The target was ribosome hibernation promoting factor from Pseudomonadota, a protein that helps bacteria keep idle ribosomes inactive. Its site ran along the edge of its first β-strand, with the face of a sheet on one side and a loop and helix on the other.

Target sequence: MRVTISGHHVEVTDGLRAHISKKLRRVQRHCDTIDHIEFVLVVERTEHKAEANLHLAGADFFASETLSDMYPAIDSVIDKLDRQVTDHKRKQRTH

Starting design, an 86-residue minibinder: MARRHPRRRIEKNLGPITIDGRTFTLKYRFKSGEALIYILTLYEGDTPPFAYTETYPADYPYEPRSNAQLRRTARRAFERFLRRLA

This is the structural model for those sequences.
Amino acid sequence: MRVTISGHHVEVTDGLRAHISKKLRRVQRHCDTIDHIEFVLVVERTEHKAEANLHLAGADFFASETLSDMYPAIDSVIDKLDRQVTDHKRKQRTH
Amino acid sequence: MARRHPRRRIEKNLGPITIDGRTFTLKYRFKSGEALIYILTLYEGDTPPFAYTETYPADYPYEPRSNAQLRRTARRAFERFLRRLA
Repeated sequence: MRVTISGHHVEVTDGLRAHISKKLRRVQRHCDTIDHIEFVLVVERTEHKAEANLHLAGADFFASETLSDMYPAIDSVIDKLDRQVTDHKRKQRTH
Repeated sequence: MARRHPRRRIEKNLGPITIDGRTFTLKYRFKSGEALIYILTLYEGDTPPFAYTETYPADYPYEPRSNAQLRRTARRAFERFLRRLA
């Protein structure tokens, strides 16, 4: 699974990358067919915006969150993507 | 289990690059081990930088990047980012 991170006015540190990788391992346990995920992180004044696009064969999912801290914003985005992926997999099984 | 690369670190200062009429200092870092991590950072004065990071699993091959490739990648990543703000 390939991960890209674009950051503007935010330092993409080793700690931030490790945090994302750790959270994504749980999503990947629910779905092993994820091709890649693209993150866009922007800080403007006190607003910390995280966006991500998750790509798998036959489906793409998007999530966004703006909070006062980047780590909670990222966590929210990943949780939203995990829910969308889980719901998508559940629907495929009932067919 | 994913295979590991030998630990490798590359750091380069690629000097000035002009994108959309703005001048940045482009720096490159590469790290390998449990993953392959390519990091491009654009610095403009004392403002927080724009960073673009590609991370690949350890079963991907290492692909050396020329200075020209790095400059093109940084330009494309920043221009794509600007379009998303528009």

All structures and outcomes here were computed rather than measured, with each effect judged by how a predicted interface scored.

At the start, the binder's fourth strand paired with the target's edge, its Ala51, Thr53 and Thr55 forming backbone hydrogen bonds with target Gly7, Ile5 and Val3. The binder's helix lay against the target's sheet. Each mutant was made from, and compared with, the best design so far, called the working design.

The first mutant changed tyrosine 52 to asparagine, on the binder's pairing strand, where the ring had rested against target Thr4. Predicted binding was about the same, and tyrosine stayed. Asn52 formed a hydrogen bond with target Ser6, which may have offset the lost packing.

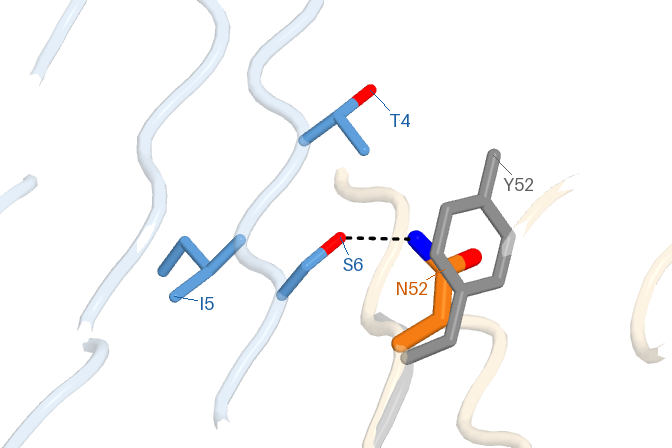
Tyrosine 52 to asparagine, with the old side chain in gray, the new one in orange, and target Thr4, Ile5 and Ser6 in blue. Dashes in these pictures mark polar contacts in a single prediction; some don't hold up in repeat predictions, and the text doesn't count them.

The same contact with target Thr4 was tested by changing tyrosine 52 to serine. This mutant scored far below the working design and could not be placed reliably on the target. Serine was perhaps too short to supply either tyrosine's packing or asparagine's hydrogen bond.

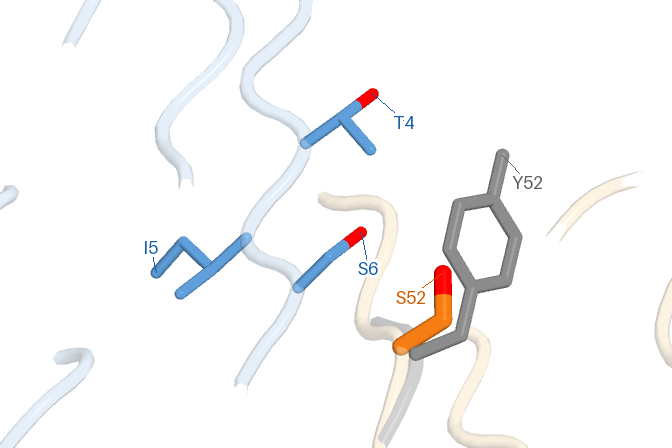
Tyrosine 52 to serine, beside target Thr4, Ile5 and Ser6.

In the loop after the pairing strand, an edit took proline 57 to tryptophan, replacing a residue that touched target Met1. The prediction was essentially level, so proline remained. Trp57 reached target Met1, Val3 and Ser21, and binder Tyr60 also met Met1, but the additional contacts brought no evident advantage.

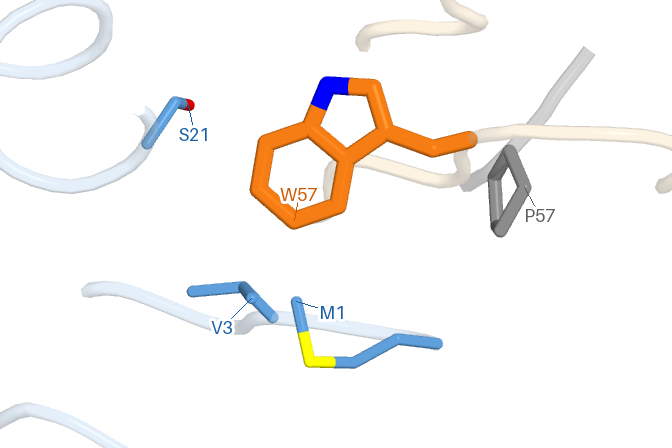
Proline 57 to tryptophan, with target Met1, Val3 and Ser21.

The next mutant combined lysine 31 to arginine with threonine 55 to glycine. Lys31, on the binder's second strand, had formed a salt bridge with target Asp14 close to target Arg17, while Thr55 had paired with target Val3. The mutant came out far behind, with no dependable binding arrangement. Flexible glycine may have loosened the pairing strand, although neither edit was tested alone.

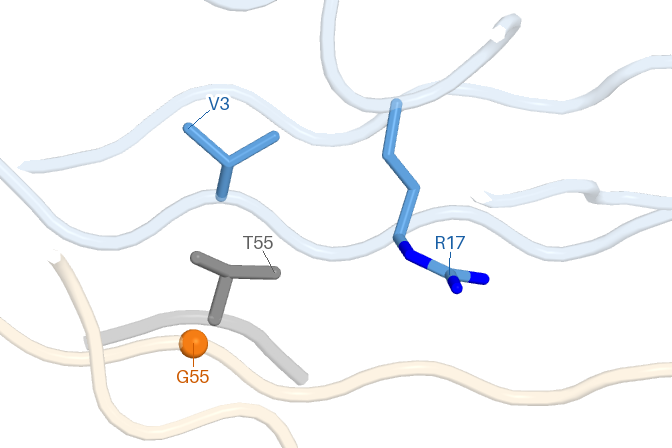
Threonine 55 to glycine, overlaid on the earlier design's pose near target Val3 and Arg17.

Another mutant changed threonine 55 to isoleucine, where the contact had been the backbone bond to target Val3. Predicted binding was stronger, and this became the working design. Ile55 preserved the bond and added side-chain contact with target Arg17. Isoleucine has threonine's strand-favoring branched shape, and its larger nonpolar surface probably suited the hydrocarbon stretch of the arginine.

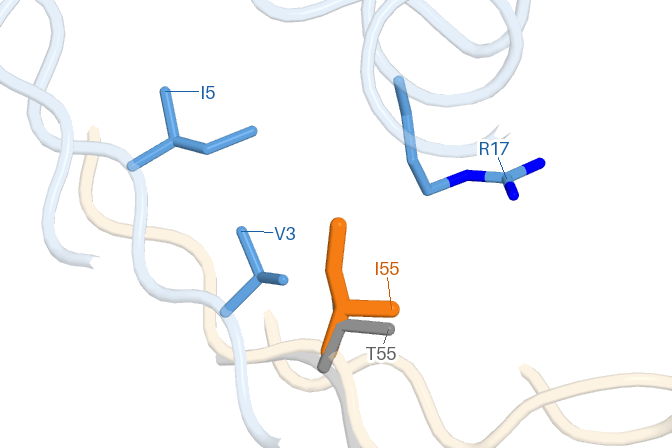
Threonine 55 to isoleucine, with target Val3, Ile5 and Arg17.

Near the start of the pairing strand, phenylalanine 50 to valine replaced a ring that lay across target Ser6 and His8. The mutant scored below the working design and was dropped. Val50 only grazed target Gly7 and His8. On the binder's helix, Phe81 gained contact with target Ser6 and Leu85 with His8, while Arg84 lost target Val40. Valine seemed too small to cover the ring's patch.

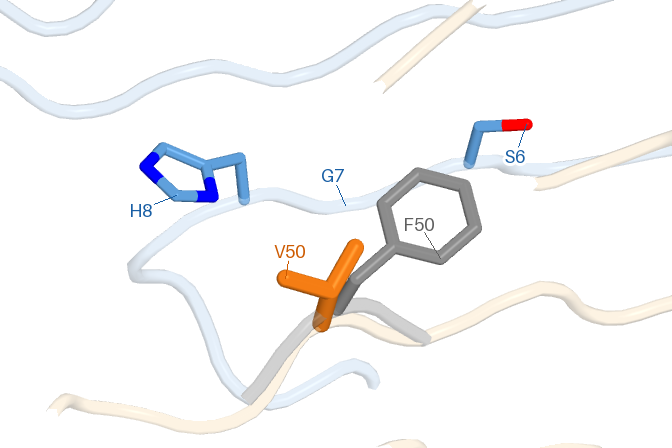
Phenylalanine 50 to valine, with target Ser6, Gly7 and His8.

Tyrosine 52 to glutamine was then paired with phenylalanine 81 to arginine. Tyr52 had touched target Thr4, and Phe81 had reached from the binder's helix to target His8, Val40 and Val42. Predicted binding was far weaker, and no trustworthy complex emerged. Placing a charge against two valines was a plausible cause, but the glutamine could also have contributed.

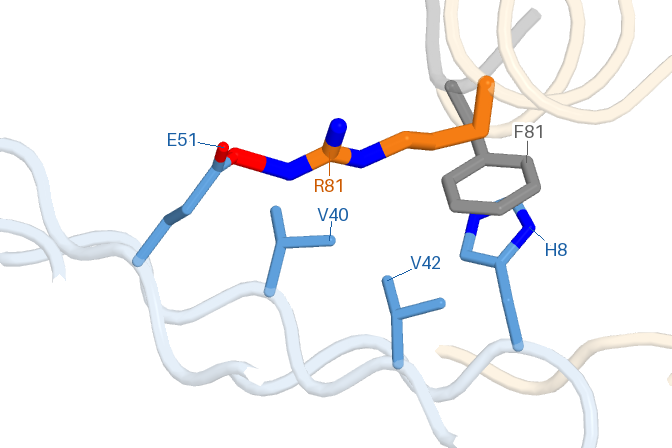
Phenylalanine 81 to arginine, with target His8, Val40, Val42 and Glu51.

At the far end of the pairing strand, tyrosine 56 to lysine altered a residue that leaned on target Arg2. This mutant fell far behind in the prediction, leaving its position on the target uncertain. An aromatic ring can lie favorably against arginine, whereas lysine probably gave up that packing and brought two positive charges together.

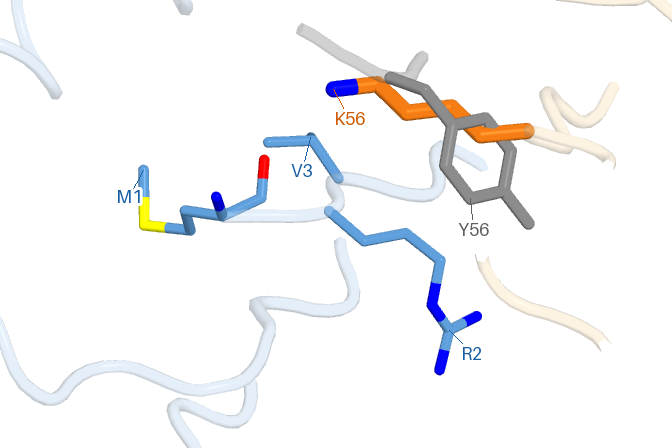
Tyrosine 56 to lysine, overlaid on the earlier design's pose beside target Met1, Arg2 and Val3.

Next came isoleucine 55 to alanine, at the binder residue that paired with target Val3 and touched Arg17. Predicted binding weakened, so isoleucine was retained. Ala55 kept the backbone bond but no longer reached Arg17, and binder Phe50 lost its contact with target His8. This supported the idea that the side chain at position 55 mattered beyond the backbone pairing.

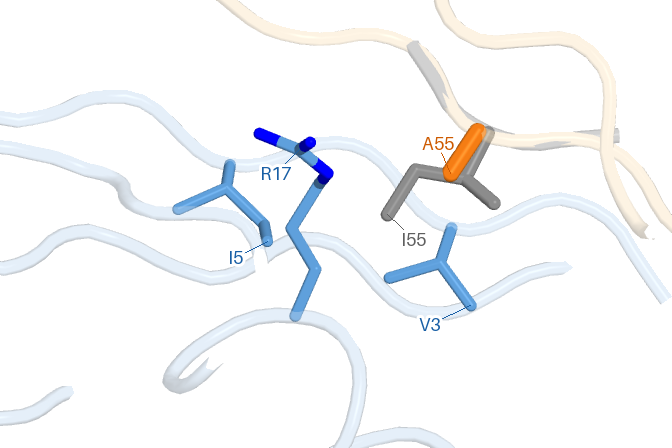
Isoleucine 55 to alanine, with target Val3, Ile5 and Arg17.

Near the end of the binder's helix, leucine 85 to histidine changed a residue with no consistent target contact. The mutant came out far ahead in the prediction and became the working design. His85 settled against target Val40 and Glu51 and formed a hydrogen bond with the glutamate, while binder Arg84 lost contact with Val40. A ring carrying polar nitrogens probably suited this partly nonpolar, partly acidic patch better than leucine did.

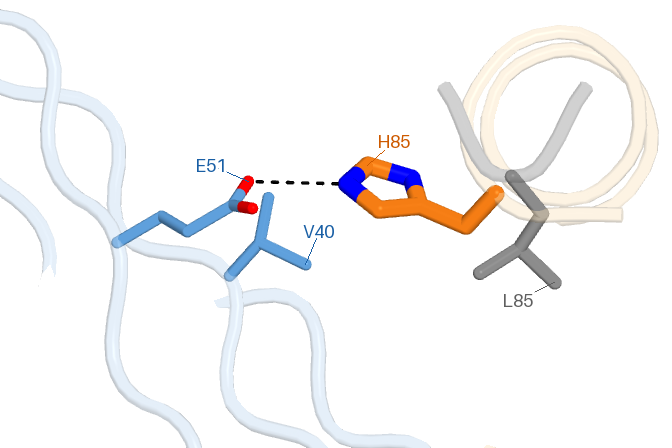
Leucine 85 to histidine, with target Val40 and Glu51.

On the binder's second strand, arginine 29 to lysine exchanged a side chain that sat near the like charge of target Arg17. The mutant scored about level with the working design and was not kept. Lys29 made no lasting target contact, suggesting that the nearness of the two arginines had cost little.

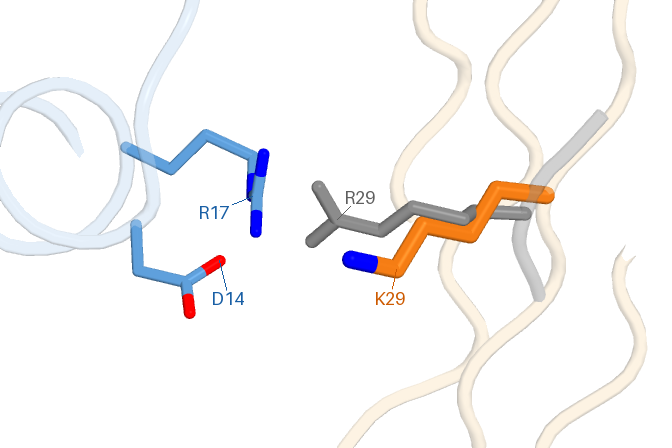
Arginine 29 to lysine, with target Asp14 and Arg17.

Changing arginine 29 to tyrosine put an uncharged residue at the same spot near target Arg17. Predicted binding hardly moved, and arginine stayed. Tyr29 found no regular partner, and binder Lys31 was no longer close to Arg17 either. Easing this apparent repulsion therefore seemed to offer little.

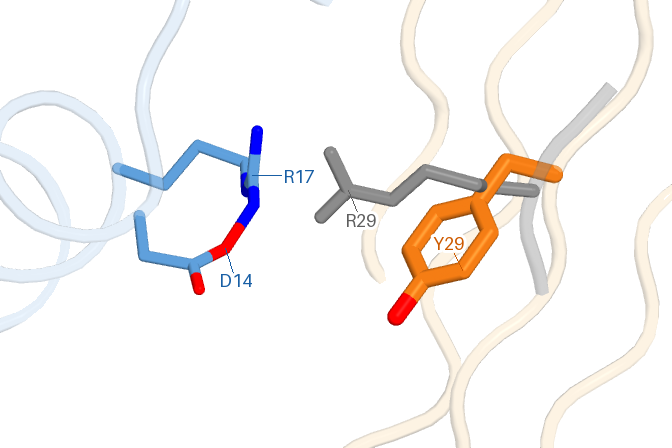
Arginine 29 to tyrosine, with target Asp14 and Arg17.

A double mutant joined proline 48 to tyrosine with phenylalanine 81 to threonine. Pro48, in a binder loop, had touched target His9, and Phe81 had covered target His8, Val40 and Val42. It scored far below the working design and gave no reliable docking. Both mutants that removed Phe81 thus fared badly, which hinted that its ring mattered, though each carried a second edit.

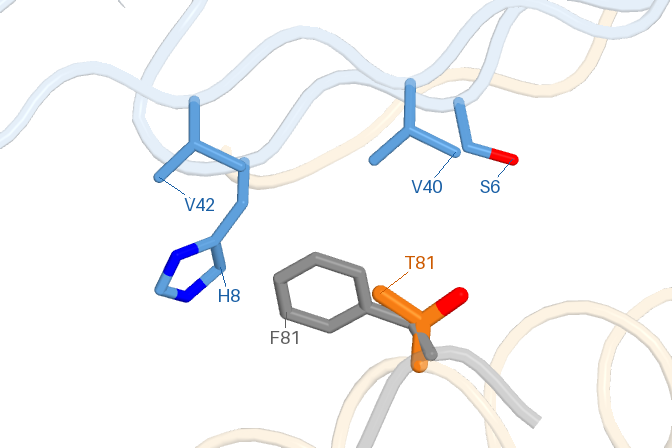
Phenylalanine 81 to threonine, overlaid on the earlier design's pose with target Ser6, His8, Val40 and Val42.

Threonine 53 to valine arrived together with phenylalanine 78 to tyrosine. Thr53 had paired with the backbone of target Ile5, while Phe78, on the binder's helix, had no persistent target contact. The pair came out ahead in the prediction, and both edits entered the working design. Val53 kept the backbone bond and now touched target Val12 and Arg17, whereas Tyr78 still lacked a steady partner. Swapping threonine's hydroxyl for a methyl group may have improved packing, but neither edit could be credited separately.

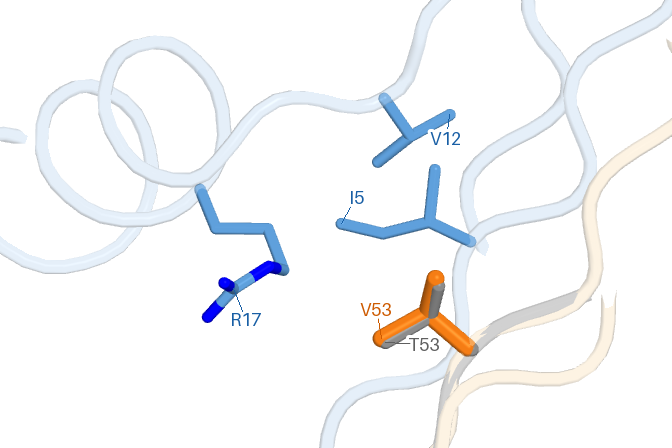
Threonine 53 to valine, with target Ile5, Val12 and Arg17.

Phenylalanine 50 to methionine replaced a binder ring that by now spanned target Ser6, Gly7 and His8. Predicted binding was far weaker, and phenylalanine stayed. Met50 made only glancing contact with Gly7 and His8, as valine had. Nonpolar character alone was apparently insufficient, and a broad, flat ring probably fitted this stretch better.

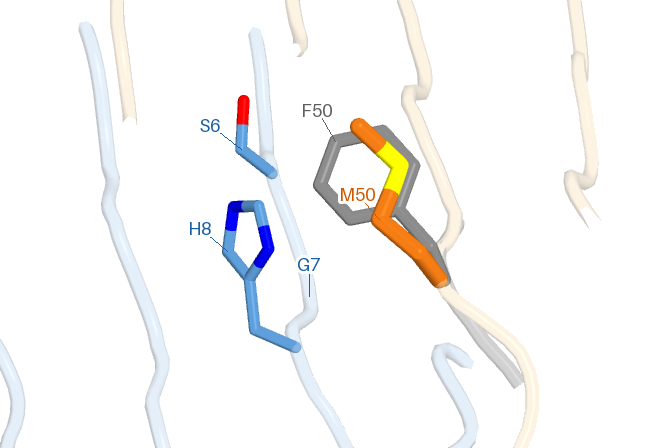
Phenylalanine 50 to methionine, with target Ser6, Gly7 and His8.

Midway along the pairing strand, glutamate 54 to leucine changed a residue that only brushed target Val3 and Thr4. The mutant scored far below the working design and was set aside. The binder shifted on the target, leaving Leu54 in faint contact with target Glu11. Binder Phe50 lost target Ser6, and binder Arg80 lost its salt bridge with target Glu38. The glutamate's own sparse contacts did not explain so large an effect.

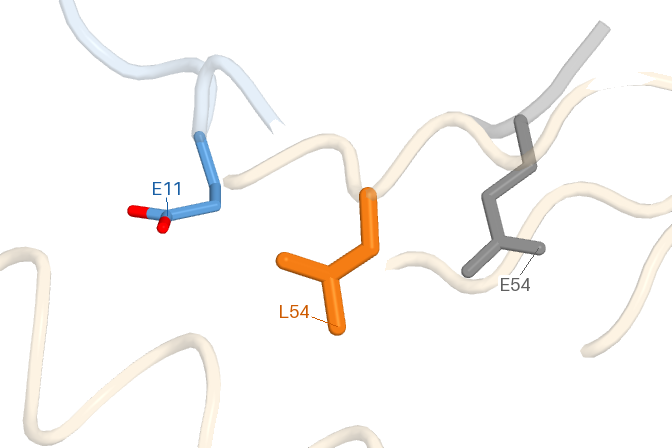
Glutamate 54 to leucine near target Glu11, with the old binder overlaid on the new pose.

The best design overall carried threonine 53 to valine, threonine 55 to isoleucine, phenylalanine 78 to tyrosine and leucine 85 to histidine. Its predicted binding was far stronger than that of the starting design, and its interface was modelled with confidence. In that model, Ile55 kept its backbone bond and His85 its hydrogen bond, although their earlier packing contacts were no longer evident.

Final sequence: MARRHPRRRIEKNLGPITIDGRTFTLKYRFKSGEALIYILTLYEGDTPPFAYVEIYPADYPYEPRSNAQLRRTARRAYERFLRRHA

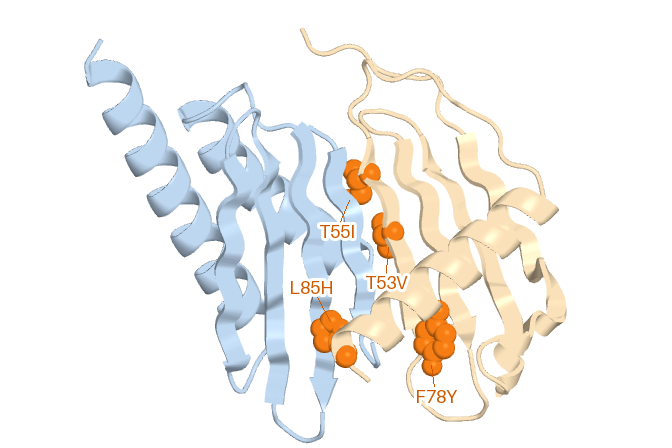
The final complex, with the target in pale blue, the binder in pale orange, and side chains that differ from the start as orange spheres.

Taken together, the predictions favored a binder that extended the target's sheet, with backbone bonds from binder Pro49, Ala51, Val53 and Ile55 to target His9, Gly7, Ile5 and Val3. On the side facing target Val12 and Arg17, they favored branched nonpolar residues: isoleucine at 55 and, less certainly, valine at 53. On the other side they favored aromatic rings, with Phe50 over target Ser6 to His8 and Tyr56 against target Arg2. From the binder's helix, the preferred arrangement set Phe81 on target His8, Val40 and Val42, kept Arg80 paired with target Glu38, and offered target Glu51 a hydrogen bond from His85.

The predictions argued against nonaromatic replacements at binder position 50, serine at 52, leucine at 54, alanine at 55 and lysine at 56. Glycine at 55 and polar or charged residues at 81 were also suspect, though seen only in double mutants. Adding bulk at 57 or removing the charge at 29 left predicted binding about where it was.